# Nanobody substitutions at a cupin interface

The target is Cupin type-2 domain-containing protein.

Target sequence: MTTETLENVEGRDIGSGVSIIRERTDVDGSGPRLHQHPYRETFVIIHGRARFTIGDSEREGGAGDVLVVPAEAPHKFAVIGPEVYEAVHIHESDHFITEWLE

Starting nanobody: QVQLQESGGGLVQAGGSLRLSCTASGRTSSINVMGWFRQAPGKDREFVAAIDLISPGTDNAGSVKGRFTISRDNAKNTVYLQMNSLKPEDTAVYYCAAGRFLGGTEEKFYKYWGQGTQVTVSS

Predicted starting complex, target first:
Amino acid sequence: MTTETLENVEGRDIGSGVSIIRERTDVDGSGPRLHQHPYRETFVIIHGRARFTIGDSEREGGAGDVLVVPAEAPHKFAVIGPEVYEAVHIHESDHFITEWLE
Amino acid sequence: QVQLQESGGGLVQAGGSLRLSCTASGRTSSINVMGWFRQAPGKDREFVAAIDLISPGTDNAGSVKGRFTISRDNAKNTVYLQMNSLKPEDTAVYYCAAGRFLGGTEEKFYKYWGQGTQVTVSS
């Protein structure tokens, strides 16, 4: 690949219908405030754990899990450290669109 | 891998205004959020404001809400903190910080930090 890790890639820049975030952090509690997208978002968790709030439900996701957040569903997550959280977040859009609810 | 450089600090009378700038360089694709913290003498460093670099979204500490506005110029990799209606208690060293997520207000959520710029508000 390149000499640097690409953390955020919008599909429109690479000819893809999806945009990708590669997340890697060990900071306990790290994560976005409540928000939603006009598209689905899929979390493919490779390592570690995070607590997800999706709609009215809260659940833990860990290595090997695949979580899907529906379009227009309010959500947030918080990394559970000190183990490294590593995941691929797939946005079903060729660019990032976020509506912050908090 | 990311360097943050603040500018715009200085001395201003109470009620006045000041605009801080912070320019990011290096591996800027690794950051999604830039913001400001401040530290008054003898106090812990505290969150002031942050802005998402990808989508519309800001966060402001309650003590500065309505007085401070954070904005960005992505073409210049620069964020601005417009400080209006300044009070003596706004006197502090202001630090630019960068991280990945909007919503975190603790220092541990910000990986990159500038060296700080002094803002002094005289009564």

Every structure and effect described here is a computational prediction, with nothing measured in a lab.

## CDR1 and the neighboring loops

Design 1 makes R27→V in CDR1 and L102→K in CDR3 of the starting nanobody, the initial reference (numbering is sequential). R27 forms a salt bridge with target E7 and hydrogen-bonds to the backbone of target T5. L102 lies against target R33 and W100, pairing backbones with the former. The design ranks far worse and is dropped. No reliable binding pose emerges, and either substitution could be responsible.

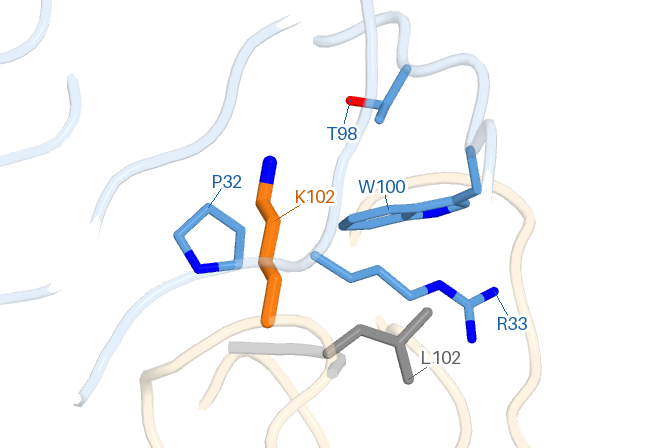
L102→K laid onto the reference pose, with the old side chain gray, the new one orange, and target P32, R33, T98 and W100 blue. Dashes in these pictures mark polar contacts in a single prediction; only those that persist from model to model count as bonds in the text.

Design 2 makes R27→G alone, removing the side chain beside target T5 and E7. Computed binding goes down sharply. The nanobody cannot be placed with confidence, which suggests that the arginine's charge or reach helps anchor CDR1.

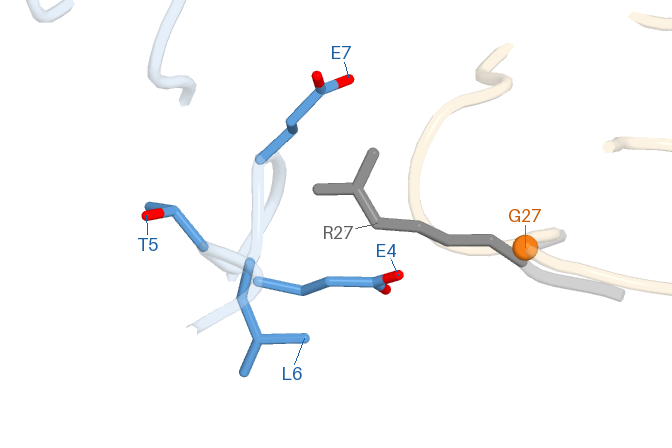
R27→G beside target E4, T5, L6 and E7.

Design 3 introduces G103→E in CDR3, where glycine only grazes target R33. This is computed to be strongly unfavorable. There is no dependable pose to inspect, but the loop may need glycine's small size or flexibility more than a charge complementary to that arginine.

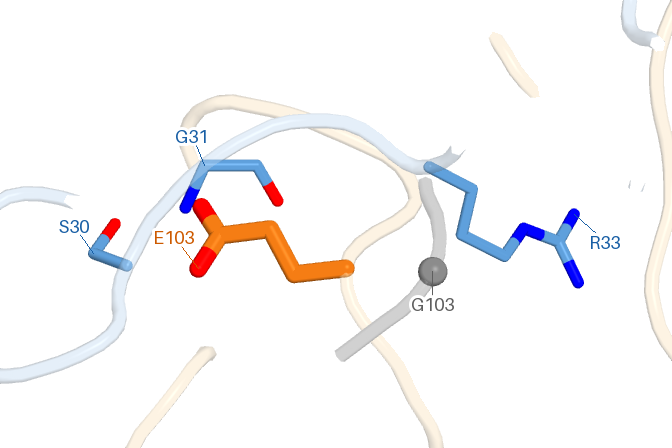
G103→E near target S30, G31 and R33.

Design 4 combines S30→E in CDR1 with I54→V in CDR2. Binder S30 brushes target E7, and I54 rests on target F96. By the model, this design is much less likely to bind, and its placement is uncertain. Repulsion between glutamates and reduced hydrophobic contact are both plausible causes.

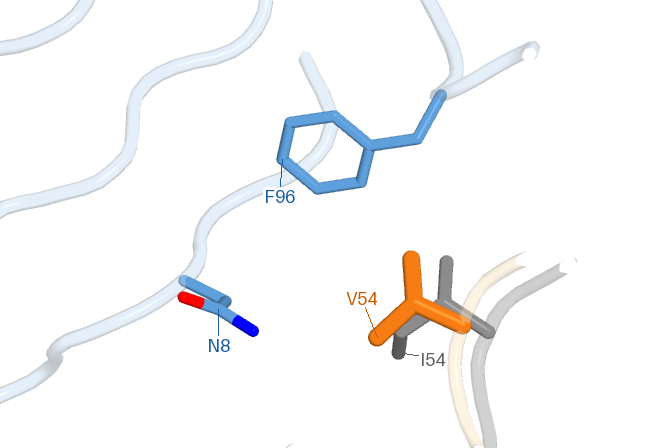
I54→V laid onto the reference pose, with target N8 and F96.

Design 5 makes S29→K in CDR1, replacing a serine in marginal contact with target E7. It ranks far better and becomes the reference. K29 lies along target E7 and forms a backbone-to-backbone hydrogen bond with target N8. Binder S30 also gains contact with target T5, and binder R100 bonds to the backbone of target L6. A long, positive side chain probably helps settle the loop against this acidic stretch.

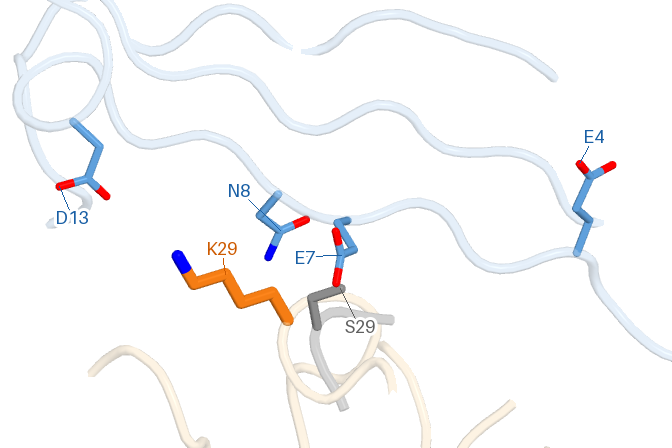
S29→K among target E4, E7, N8 and D13.

Design 6 makes R27→Q, at an arginine that in the current reference leans on target E7. Computed binding goes down. Glutamine keeps that contact, so the contacts alone do not explain the drop, though losing a positive charge near an acidic segment might.

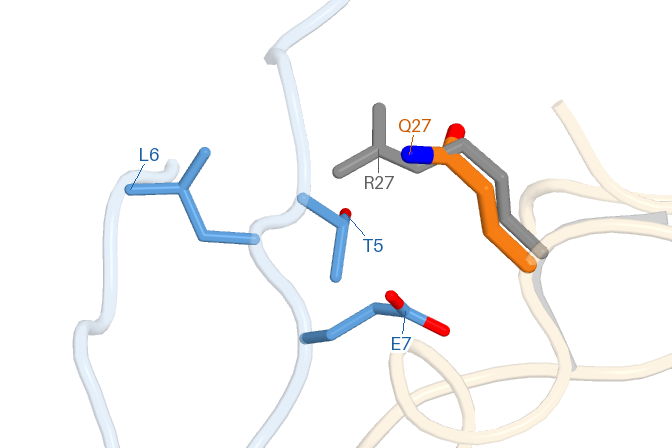
R27→Q next to target T5, L6 and E7.

## CDR2 and CDR3, around target W100 and F77

Design 7 pairs S55→T in CDR2 with Y112→Q in CDR3. S55 touches target T98 and hydrogen-bonds to its backbone, while Y112 hydrogen-bonds to target T5. The pair is predicted to be harmful and is not kept. T55 contacts target I97 and T98 and bonds to target W100, whereas Q112 has no lasting contact. The loss of the tyrosine may outweigh anything threonine adds, but the effects are not separated.

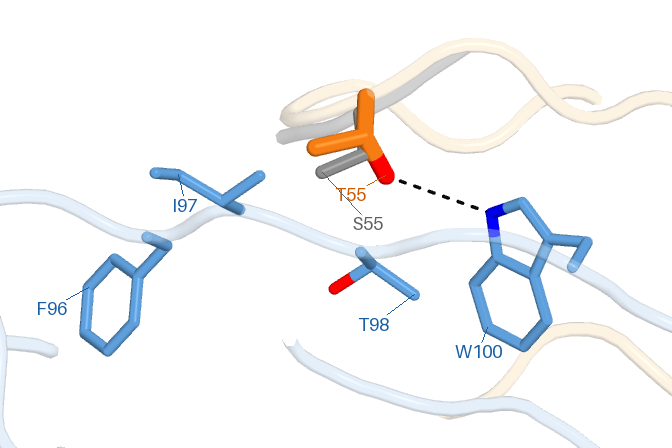
S55→T with target F96, I97, T98 and W100.

Design 8 makes P56→G and L102→G. The backbone of P56 hydrogen-bonds to target W100, and L102 sits against target R33 and W100. The design ranks far worse, with no trustworthy pose. Two glycines could loosen both loops while removing nonpolar surface, though neither can be singled out.

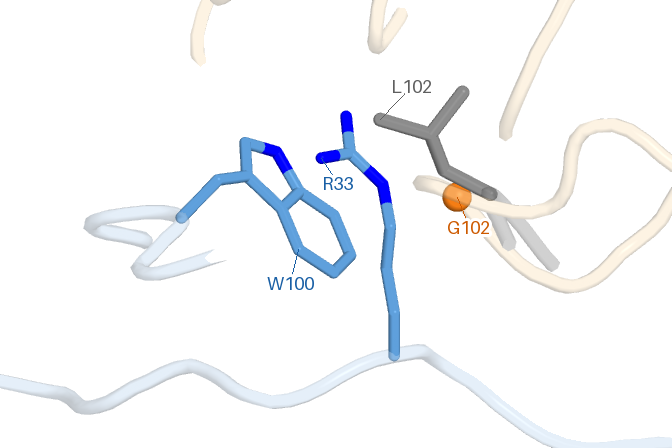
L102→G beside target R33 and W100.

Design 9 combines S55→T with F101→W in CDR3. S55 contacts target T98, and F101 nestles among target E23, S30, G31, P32 and F77. Computed binding goes up, and both substitutions enter the reference. W101 gives up target S30 but reaches target I21 and hydrogen-bonds to target E23. T55 makes the same contacts as in design 7. Tryptophan's larger ring and NH donor plausibly suit a nonpolar site edged by an acid, although the gain belongs to the pair.

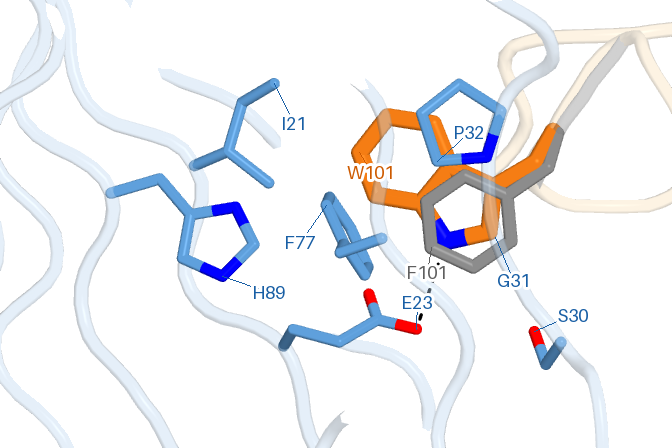
F101→W among target I21, E23, P32, F77 and H89.

Design 10 makes T55→A and W101→F, replacing residues that hydrogen-bond to target W100 and E23, respectively. It is less likely to bind, by the model, so the reference stands. A55 touches only target T98, and F101 resumes its earlier contacts. Binder R27 also loses a salt bridge to target E4, and binder R100 a bond to the backbone of target R22. The missing polar contacts probably matter, but the two positions again change together.

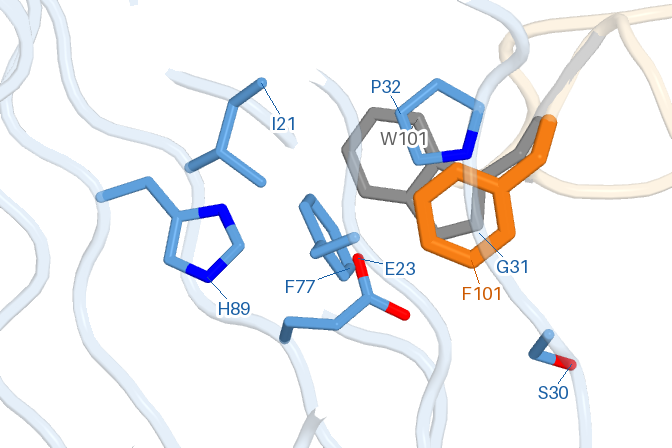
W101→F among target I21, E23, P32, F77 and H89.

Design 11 reverses a CDR2 charge with D52→K, where aspartate lies against target W100. The substitution is predicted to be very harmful. No convincing complex forms; lysine may be too long, or unsuitably charged, for this spot.

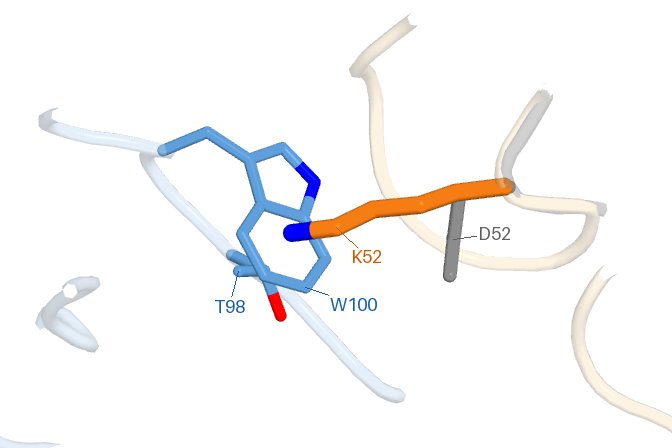
D52→K laid onto the reference pose, with target T98 and W100.

## CDR1 and the target's N-terminal segment

Design 12 makes R27→K. The arginine now forms a salt bridge with target E4, bonds to the backbone of target T5 and touches target E7. Computed binding stays about level, and the reference keeps R27. Lysine loses the backbone bond but retains both glutamate contacts, while binder K29 gains a backbone hydrogen bond to target E7. Taken with glycine and glutamine, this points to positive charge as the useful property.

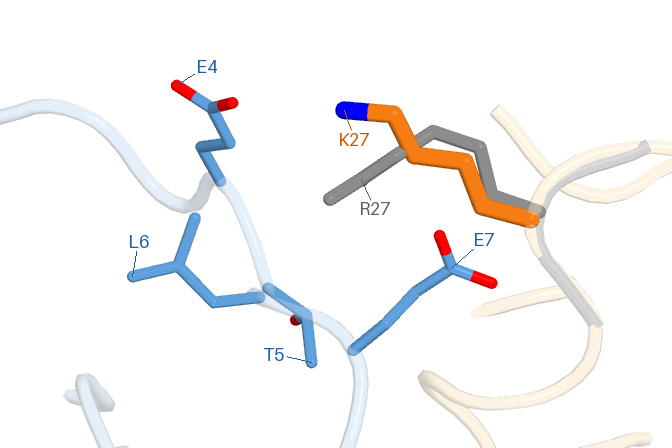
R27→K beside target E4, T5, L6 and E7.

Design 13 introduces S30→Y, where the binder's serine fits against target T5 and E7. It ranks far worse. Tyrosine keeps those contacts, but binder R27 loses its hold on both residues, and K29 loses its backbone pairing with target N8. New contacts from binder T55 to target F96 and binder D59 to target R33 do not compensate. The bulky ring probably displaces its CDR1 neighbors.

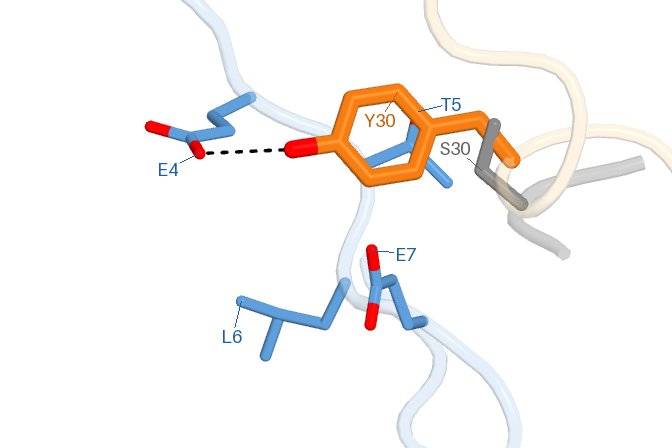
S30→Y against target E4, T5, L6 and E7.

## The surface at target R33 and W100

Design 14 makes D52→N, exchanging the acid beside target W100 for an amide of similar size. This is computed to be highly unfavorable, and the pose is unresolved. Since lysine also fares badly, the carboxylate itself appears to matter, perhaps as a hydrogen-bond acceptor.

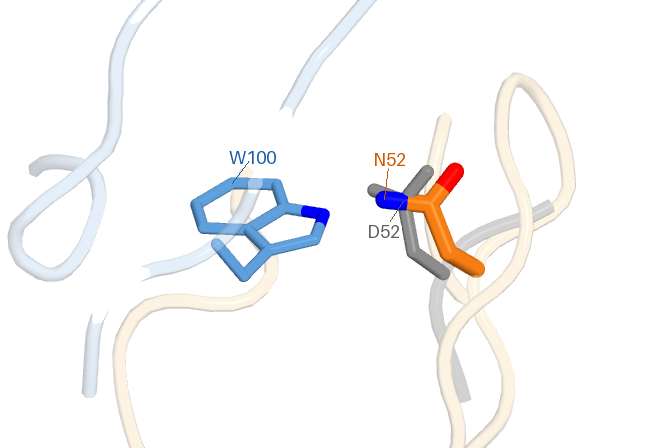
D52→N next to target W100.

Design 15 makes P56→D, at the proline whose backbone bonds to target W100. By the model, the nanobody is far less likely to bind. Without a reliable pose the cause is uncertain, but proline's rigidity may hold CDR2 in shape.

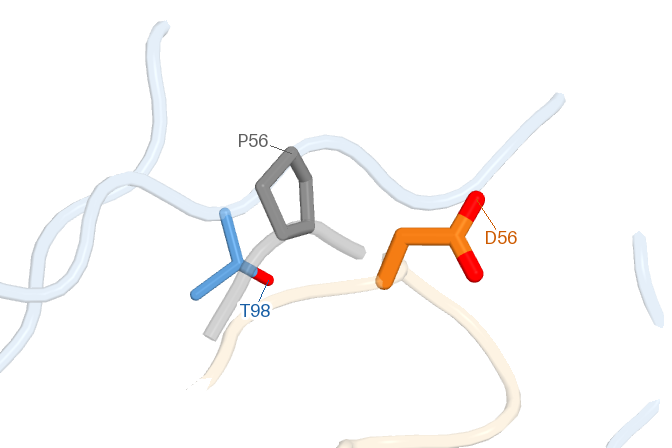
P56→D near target T98.

Design 16 makes L102→F, at the leucine lying against target R33 and W100. It ranks better and becomes the reference. Phenylalanine keeps both contacts and the backbone pairing, and its flat ring may fit the planar arginine and tryptophan groups more closely. Elsewhere, binder D52 gains a hydrogen bond to target W100, while the earlier bonds to it from T55 and P56 are lost. T55 leaves target I97 and bonds to the backbone of target T98, and K29 adds a backbone bond to target E7.

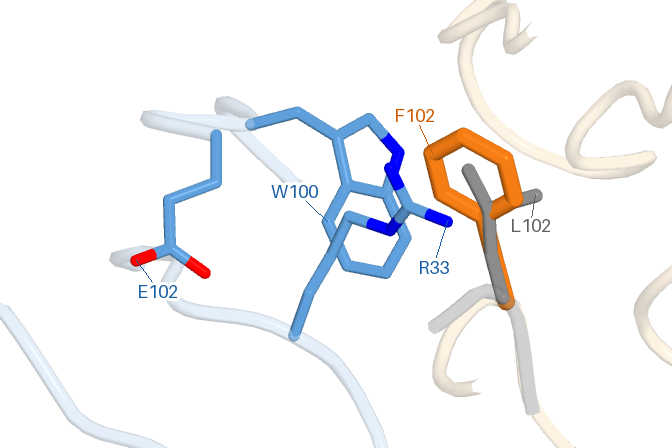
L102→F with target R33, W100 and E102.

## The whole interface

Design 16 is the best overall. It carries S29→K, S55→T, F101→W and L102→F, has a confidently predicted interface, and ranks far better than the start.

Final nanobody: QVQLQESGGGLVQAGGSLRLSCTASGRTKSINVMGWFRQAPGKDREFVAAIDLITPGTDNAGSVKGRFTISRDNAKNTVYLQMNSLKPEDTAVYYCAAGRWFGGTEEKFYKYWGQGTQVTVSS

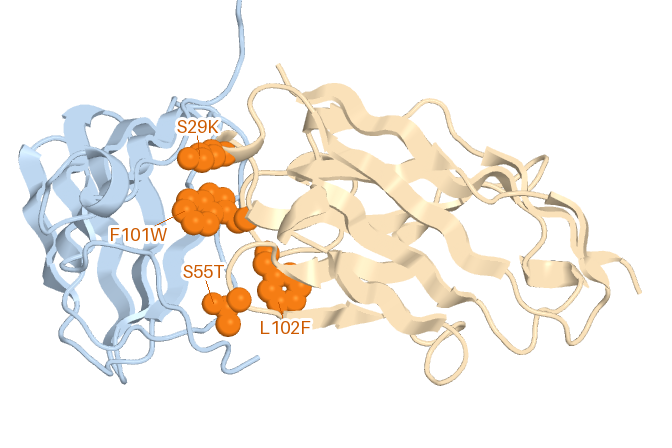
The final complex, with the target pale blue, the nanobody pale orange and the side chains that differ from the start as orange spheres.

In CDR1, the predictions favor positive side chains facing target E4, E7 and D13: arginine or lysine at binder position 27 and lysine at 29, with a small serine at 30.

In CDR3, they favor aromatic rings: phenylalanine at 102 against target R33 and W100, and tryptophan at 101 near target I21, E23 and F77, the latter supported only together with T55. Binder R100, never varied, keeps a salt bridge to target E23.

In CDR2, they favor retaining D52 and P56. Binder I54 covers target F96, though it is not tested alone.

The predictions disfavor neutralizing binder position 27, adding bulk at 30, removing the acid at 52, and placing an acid at 56 or 103. Lysine and glycine at 102 also look risky, but appear only in paired substitutions.